# Substitutions in a minibinder for a LuxR-related regulator

The target is a LuxR C-terminal-related transcriptional regulator.

Target sequence: MFIFNLRSGVCNQTYLHGITLSLNEMLTHNPDWSYRLLCHGNPTHEKPHLTVLDFTSCTSLEQMRPDEYELLTNENGHRLLLLVHADQGKVIGPLIRDYTCSLLNIHEHIFQARDIVEASLCKRRYISPSIEQSRQRLPSIAEHIPFTNAETKVLEHMKKGKNGVQIAKLLFRSQKTISSHKRNIMKKLDVKDDFHLKVKILQCHI

Starting binder sequence: GESRYLYSNEKVRERFEEIDALMESGSLSRRQLAEARFLYNVASHLVAKGNPELREDVEDFGDDFLAYVRSQ

A model of the two together, with the target as the first chain:
Amino acid sequence: MFIFNLRSGVCNQTYLHGITLSLNEMLTHNPDWSYRLLCHGNPTHEKPHLTVLDFTSCTSLEQMRPDEYELLTNENGHRLLLLVHADQGKVIGPLIRDYTCSLLNIHEHIFQARDIVEASLCKRRYISPSIEQSRQRLPSIAEHIPFTNAETKVLEHMKKGKNGVQIAKLLFRSQKTISSHKRNIMKKLDVKDDFHLKVKILQCHI
Amino acid sequence: GESRYLYSNEKVRERFEEIDALMESGSLSRRQLAEARFLYNVASHLVAKGNPELREDVEDFGDDFLAYVRSQ
């Protein structure tokens, strides 16, 4: 009999109930398994196979508590599952880049507890498909970088392949005004010329 | 074991009842709405895969929840 030890740091029990419901379904196909919910502050010395934390309200990793940071950075960081929204790019990007934790998008239409459990036990990382798809395209820079309204309009037309002359006509502005907006966009994207700007637009879903 | 298995289903039913009350009173927050959507999606998926123990609970809750979401 194998006992899967689950620990929750989730303040609201609703997410925990959904996760344990999915675990129970997985266990109906694995009769030699069961799970145990480790109590918060439980004095037992059993190490959790999976720890769940709710990061859906997190706006910056700087707000992370010291105990959460320790969980993320120790040798068992792969046993940490963070609940997130897919639109938390400022948090998700650094989590994927700098840590080994798993990420579950709470709005993921379908997930399987088997994939999460297998990842935690095998030192692998589970990342929700919606997040993984966004990772294969570089994170949207427009979501991270505060463009002005004028810069946003220029960028939208550049995504459609319009040149500066065409954009100037469409927006009823001079070419010099459009060039100024392009330079500001390029500065914010940290690109040095029109070629690299075009590459950035094509490779990044901005 | 056995008791934890049954206990999880009971907690889901209790939470559905709590959310129902919040919907009736008009007090459901955006966070609670997201939580309810997550729980409903998970439970509905498992019922669709042939888990009969929550079928009635999911159907009863779903009628109210989907109507609530559309009214928002």
């Amino acid at each position: 009999m194998f006992i899967f030890n689950l620990r929750s740091g989730v303040c609201n029990q609703t997410y925990l109930h959904g996760i344990t419901l999915s675990l129970n379904e997985m266990l109906t196909h694995n009769p030699d398994w069961s799970y145990r919910l480790l109590c918060h502050g439980n004095p037992t010395h059993e190490k959790p196979h999976l720890t769940v934390l709710d990061f859906t309200s997190c706006t910056s990793l700087e707000q992370m508590r010291p105990d959460e940071y320790e969980l993320l950075t120790n040798e068992n960081g792969h046993r940490l599952l963070l609940l997130v929204h897919a639109d938390q790019g400022k948090v998700i990007g650094p989590l994927i880049r700098d840590y080994t934790c798993s990420l579950l998008n709470i709005h993921e239409h379908i997930f399987q507890a088997r994939d999460i459990v297998e990842a935690s036990l095998c030192k692998r990382r589970y990342i929700s498909p919606s997040i993984e798809q966004s990772r294969q395209r570089l994170p949207s820079i427009a979501e991270h970088i505060p463009f002005t309204n004028a810069e946003t309009k220029v960028l939208e037309h550049m995504k459609k392949g319009k040149n500066g002359v065409q954009i100037a006509k469409l927006l009823f502005r001079s070419q010099k005004t459009i060039s100024s907006h392009k330079r500001n966009i390029m500065k914010k994207l940290d690109v040095k010329d029109d070629f690299h700007l075009k590459v950035k637009i094509l490779q990044c879903h901005i | 074991g056995e008791s934890r298995y049954l206990y999880s289903n009971e907690k889901v039913r209790e939470r559905f009842e709590e959310i129902d009350a919040l919907m009736e009173s008009g007090s459901l927050s955006r966070r609670q709405l997201a939580e309810a959507r997550f729980l409903y999606n998970v439970a509905s998926h498992l019922v669709a895969k042939g888990n009969p123990e929550l079928r009635e609970d999911v159907e009863d809750f779903g009628d109210d929840f989907l109507a609530y979401v559309r009214s928002q």

All structures and binding changes described here are computational predictions rather than measurements.

## 1. Position 38

The first mutant changes F to E at position 38 of the binder, and computed binding goes down sharply. In the starting design, this helix 2 phenylalanine lies against target Y15, G18, I106 and F111. With glutamate, the binder cannot be placed reliably, probably because burying a charge in this largely nonpolar pocket is costly. The starting design remains the template, the best sequence so far and the basis for the next mutant.

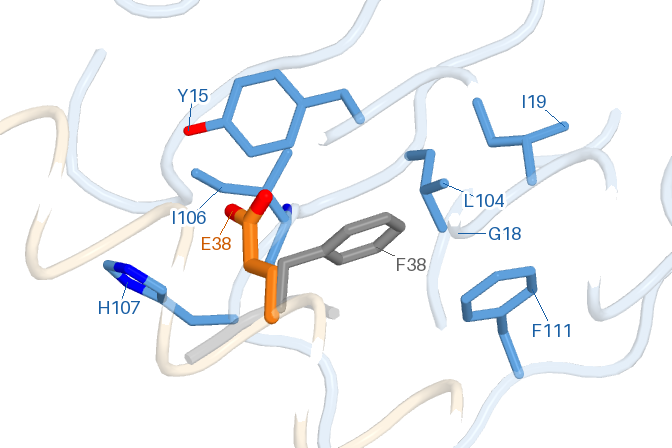
F to E at position 38, overlaid on the template's pose, with the old side chain gray, the new one orange and target residues, including Y15, I106 and F111, blue. Here and below, any dashes link polar atoms that lie close in one sampled model; a bond that most other predictions lack is treated as absent in the text.

## 2. Positions 15 and 31

Changing R to M at position 15 and R to Y at position 31 is predicted to destabilize the complex. Binder R15, in helix 1, hydrogen bonds to target T14, while binder R31, in helix 2, forms a salt bridge with target D54 and a hydrogen bond with S57. The mutant has no dependable binding geometry. Losing these polar links may be responsible, although the two effects cannot be separated. The template keeps both arginines.

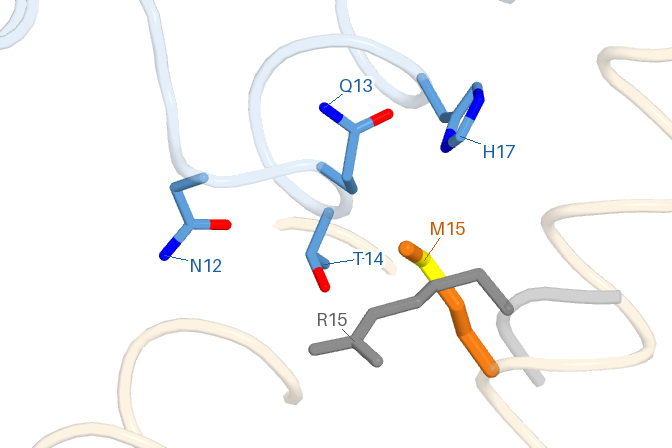
R to M at position 15, with target N12, Q13, T14 and H17.

## 3. Positions 46 and 66

With L to V at position 46 and L to Y at position 66, predicted binding is greatly improved. Valine touches target L21 and E25, as leucine did, and neither residue at position 66, in helix 3, makes a lasting target contact in these models. Elsewhere, binder H45 reaches target Q112, and binder K49 meets target E25 while approaching the similarly charged R114. Binder R31 loses its salt bridge and R4 its hydrogen bond to the target Y35 backbone.

These mixed changes do not explain the gain or credit either substitution. The double mutant becomes the template.

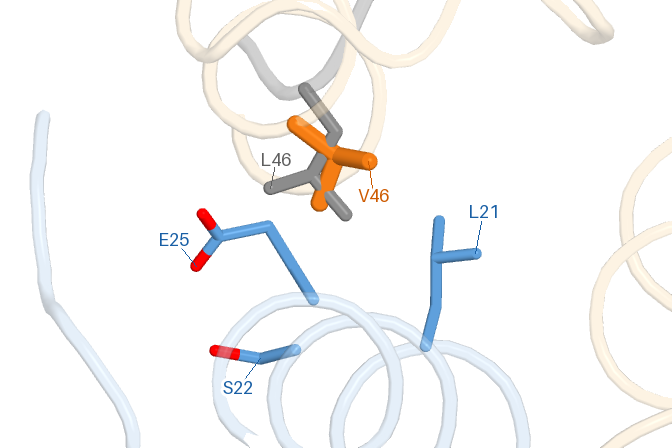
L to V at position 46, with target L21, S22 and E25.

## 4. Position 38

The substitution of F to Y at position 38 is computed to be strongly unfavorable. Tyrosine adds hydrogen bonds to the backbone of target Y15 and I19 and touches T14, but loses contact with F111. The new bonds may not repay the cost of accommodating a hydroxyl in the pocket. Phenylalanine stays.

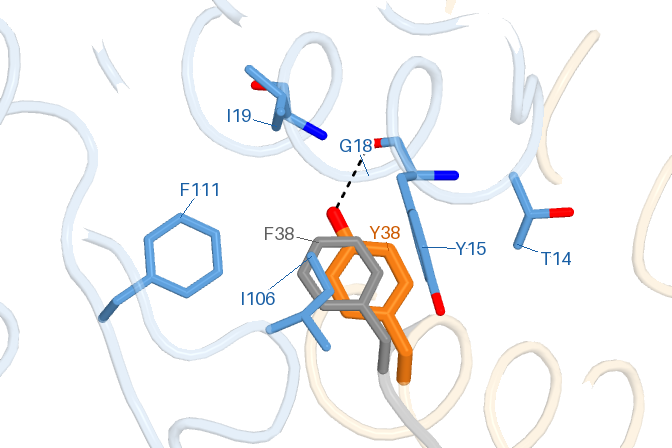
F to Y at position 38, with target T14, Y15, I19 and F111.

## 5. Position 35

Changing E to D at position 35 greatly reduces predicted binding. Glutamate hydrogen bonds to target N12 and rests against N12, T14 and Y15. Aspartate keeps that bond and adds one to Y15, but loses the packing against N12. Since the charge is the same, reach probably matters here. The template retains glutamate.

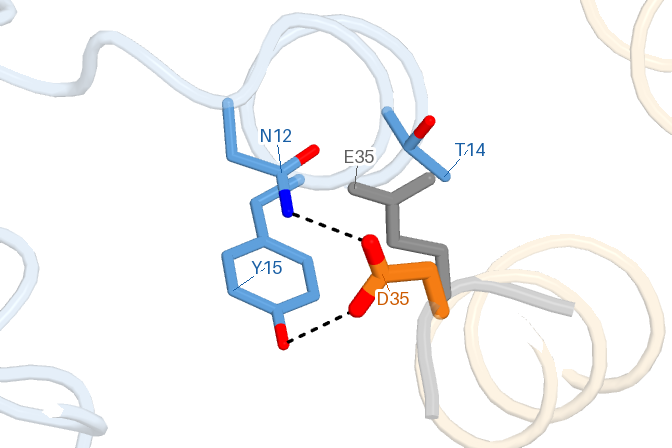
E to D at position 35, with target N12, T14 and Y15.

## 6. Position 34

The substitution of A to D at position 34 is predicted to stabilize the complex. Alanine only grazes the target, whereas aspartate hydrogen bonds to target H85 and H107 and sits against I106. Histidines can donate hydrogen bonds to a carboxylate, which plausibly explains the gain. This mutant becomes the template.

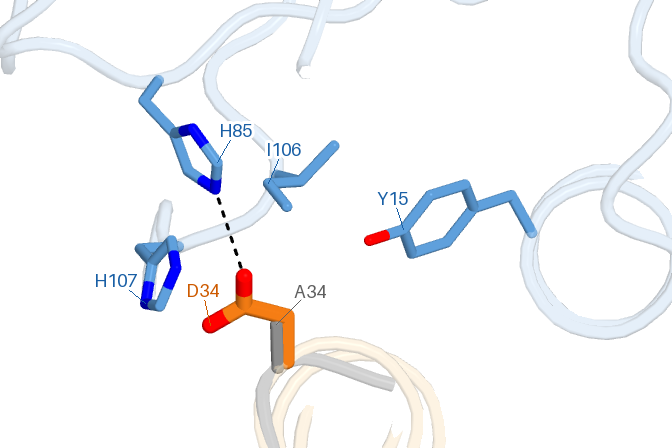
A to D at position 34, with target Y15, H85, I106 and H107.

## 7. Position 37

Predicted binding is essentially unchanged by R to K at position 37. Both side chains are positive and only brush target H107, so there seems little to gain or lose. The template keeps arginine.

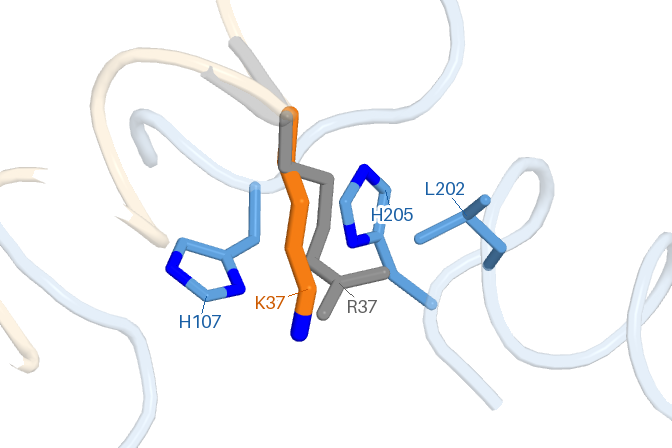
R to K at position 37, overlaid on the mutant's pose, with target H107, L202 and H205.

## 8. Position 48

Changing A to S at position 48 leaves computed binding about the same. Neither residue contacts the target consistently, so the added hydroxyl has no evident partner there. The substitution is not carried forward.

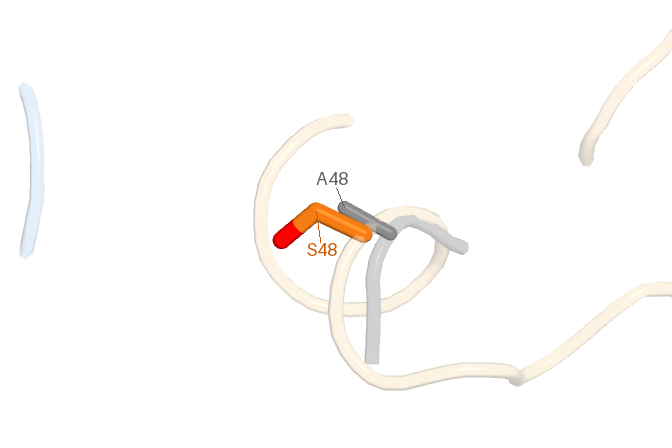
A to S at position 48, with no target residue near enough to show.

## 9. Position 39

With L to T at position 39, computed binding goes down steeply. Leucine lies against target T14, and the threonine mutant has no well-defined placement. Threonine is shorter, more polar and less suited to a helix, so it may weaken both this contact and helix 2. Leucine is retained.

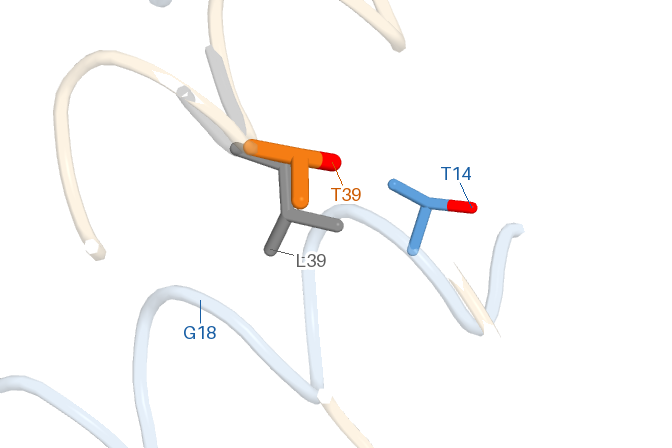
L to T at position 39, overlaid on the template's pose, with target T14 and G18.

## 10. Positions 34 and 35

Combining D to E at position 34 with E to Y at position 35 is predicted to destabilize the complex severely. The longer acid loses the hydrogen bonds to target H85 and H107. Tyrosine still touches target N12, T14 and Y15 but no longer hydrogen bonds to N12. Binder F38 and V42 gain contacts, while binder V12 parts from target H17 and L21. The lost hydrogen bonds are a likely cause, though neither substitution is tested alone. The template stands.

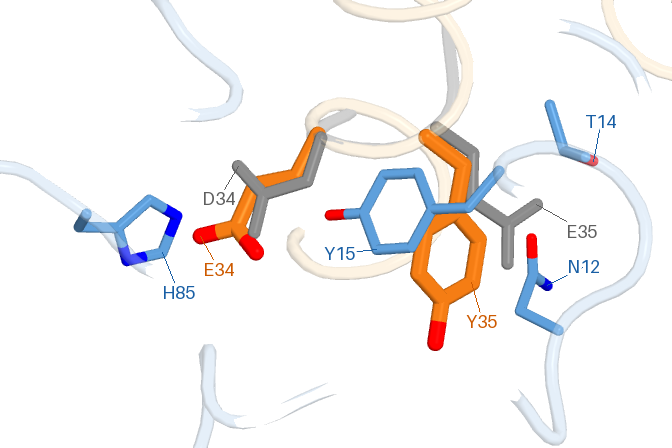
D to E at position 34 and E to Y at position 35, overlaid on the mutant's pose, with target N12, T14, Y15 and H85.

## 11. Position 4

The substitution of R to E at position 4 is computed to be roughly neutral. The template's arginine only skims target N24, Y35, R36 and L37. Glutamate gains a backbone-mediated hydrogen bond with N24 and rests against Y35, without evident benefit. Charge appears to matter little here, and arginine stays.

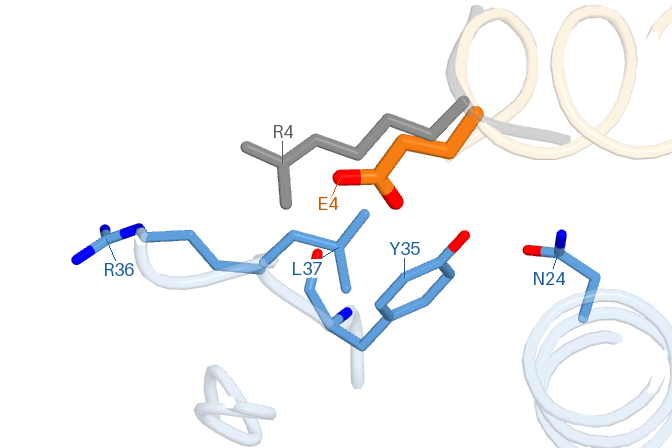
R to E at position 4, with target N24, Y35, R36 and L37.

## 12. Position 5

Computed binding goes up with Y to R at position 5. Both residues touch target N24, so the local contact does not explain the result. Farther away, binder Y40 gains target V199 and L202, binder E59 meets target F195, and binder V12 loses target H17. The benefit may come from closer engagement of the target's C-terminal helix. This mutant becomes the template.

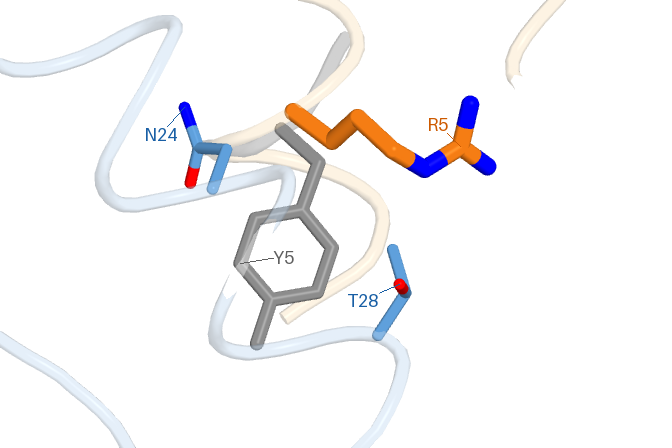
Y to R at position 5, overlaid on the mutant's pose, with target N24 and T28.

## 13. Position 35

On the new template, E to D at position 35 again reduces predicted binding. Glutamate now hydrogen bonds to target N12 and T14. Aspartate loses the bond to T14 and the packing against N12 and Y15, and binder Y66 loses a contact it has acquired with target L202. The shorter acid again seems to lack reach, and glutamate is kept.

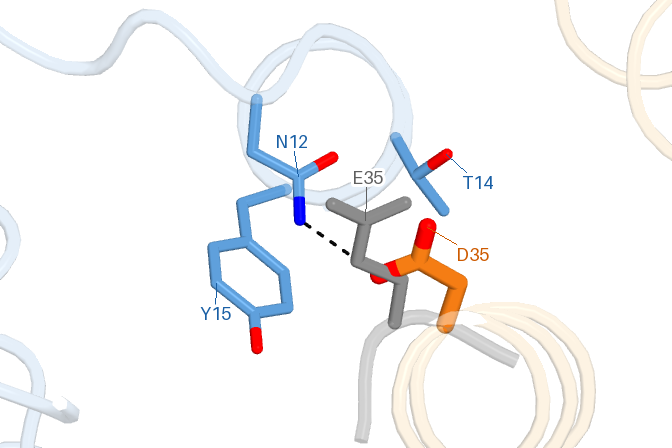
E to D at position 35, beside target N12, T14 and Y15.

## 14. Position 39

Changing L to Q at position 39 is computed to be highly unfavorable. Leucine touches target T14, whereas the mutant yields no trustworthy bound arrangement. Glutamine suits helices well, so its shared outcome with threonine suggests a need for leucine's nonpolar surface or shape. The template is unchanged.

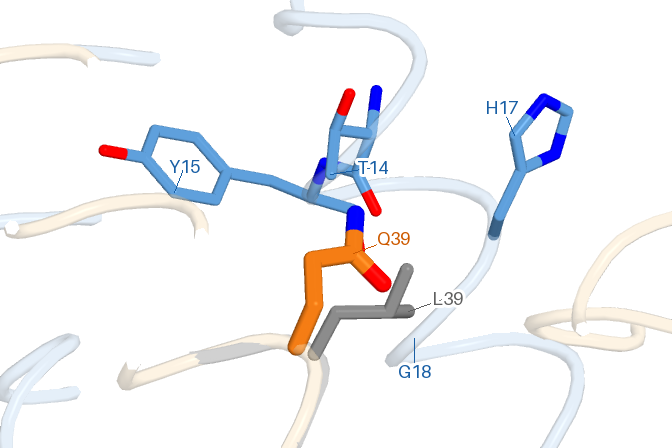
L to Q at position 39, overlaid on the template's pose, with target T14, Y15, H17 and G18.

## 15. Positions 34 and 35

Predicted binding is reduced by D to A at position 34 together with E to Q at position 35. Alanine gives up the hydrogen bonds to target H85 and H107. Glutamine preserves glutamate's packing but not its bonds to target N12 and T14. Mutant 6 suggests that alanine contributes to the loss, while glutamine's share is unknown. Both acids stay.

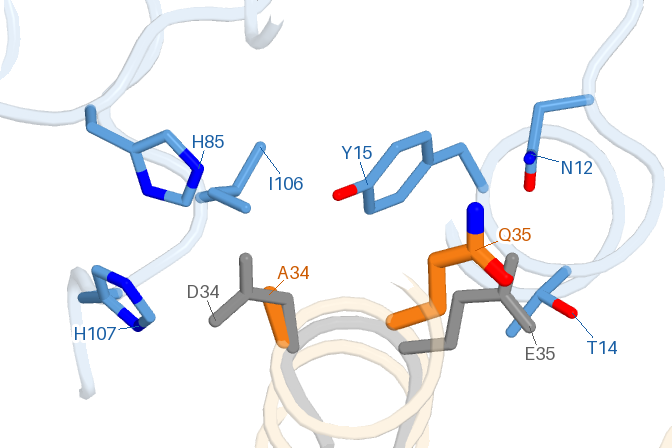
D to A at position 34 and E to Q at position 35, with target N12, T14, H85 and H107.

## 16. Position 65

With F to Y at position 65, predicted binding is effectively unchanged. Either ring lies against target L202, and the hydroxyl finds no hydrogen-bond partner on the target. The template keeps phenylalanine.

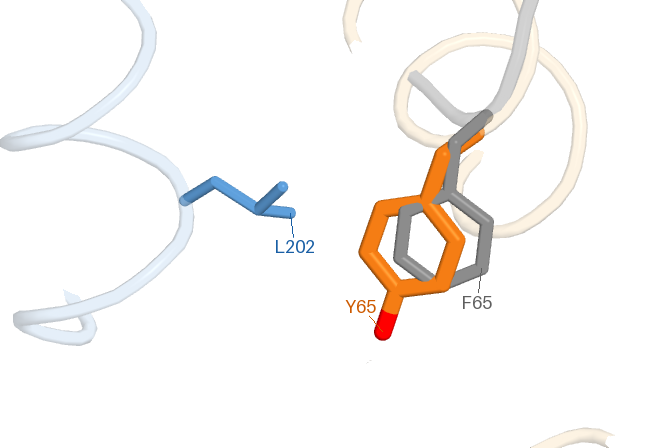
F to Y at position 65, with target L202.

## 17. Positions 38 and 63

Pairing F to Y at position 38 with D to Y at position 63 is predicted to destabilize the complex. Binder Y38 again bonds to the backbone of target Y15 and I19, this time keeping contact with F111. Binder D63 forms a salt bridge with target K198, whereas Y63 has no persistent partner. Mutant 4 makes the pocket hydroxyl a suspect, but the lost salt bridge may also contribute. Neither substitution is kept.

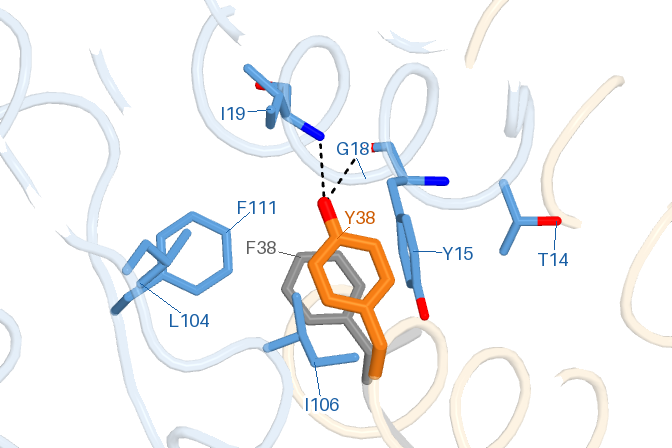
F to Y at position 38, with target Y15, I19, I106 and F111.

## 18. Positions 34 and 66

Computed binding goes down with D to A at position 34 and Y to L at position 66. Alanine again forfeits the bonds to target H85 and H107. In this template, binder Y66 hydrogen bonds to the backbone of target M158 and touches G161 and L202, all contacts that leucine lacks. Both reversions may contribute, although the alanine could account for the loss by itself. The template is retained.

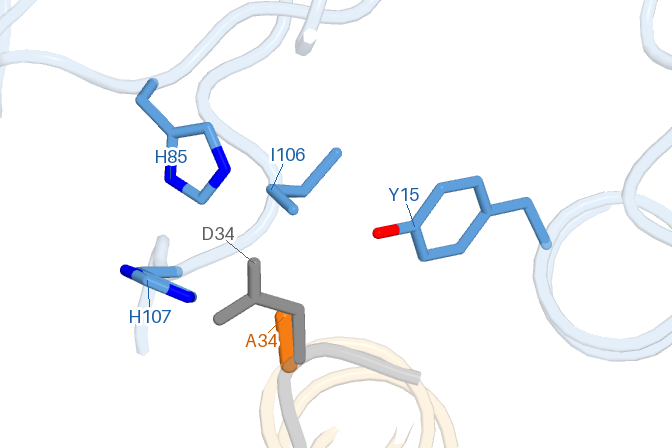
D to A at position 34, with target Y15, H85, I106 and H107.

## The resulting design

The best design is mutant 12, whose predicted binding is greatly improved over the start. It carries Y to R at position 5, A to D at position 34, L to V at position 46 and L to Y at position 66.

Final binder sequence: GESRRLYSNEKVRERFEEIDALMESGSLSRRQLDEARFLYNVASHVVAKGNPELREDVEDFGDDFYAYVRSQ

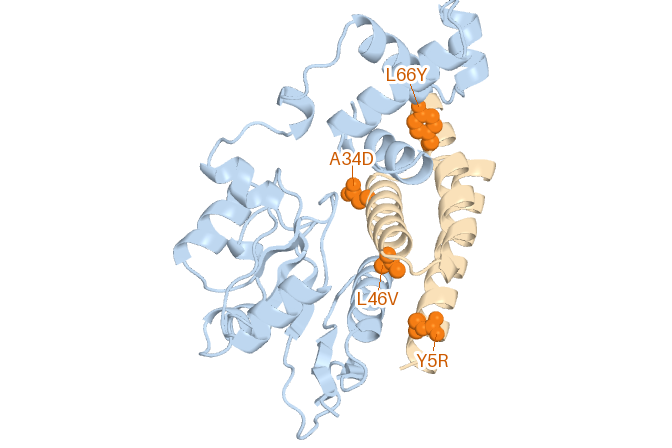
The final complex, with the target pale blue, the binder pale orange and the side chains that differ from the start as orange spheres.

## What the target wants from a binder

The predictions favor an interface centered on binder helix 2. They prefer phenylalanine at position 38, in the pocket of target Y15, G18, I106 and F111, and nonpolar leucine at position 39, against target T14. Beside these, acid length appears important: a short aspartate at position 34 suits target H85 and H107, and a longer glutamate at position 35 suits target N12 and T14.

Around this center, the predictions favor arginine at position 5, V46 and Y66 as a pair, and keeping R15 and R31, which meet target T14 and D54. Binder Y40, D63 and F65 extend the modelled interface to target K198, V199 and L202, although their separate contributions are unknown. The substitutions tried at positions 4, 37, 48 and 65 make little difference.

The predictions argue against a charge or hydroxyl at position 38, a polar residue at position 39 and a shorter acid at position 35. Even a conservative substitution that adds a hydrogen bond can reduce predicted binding at this central site.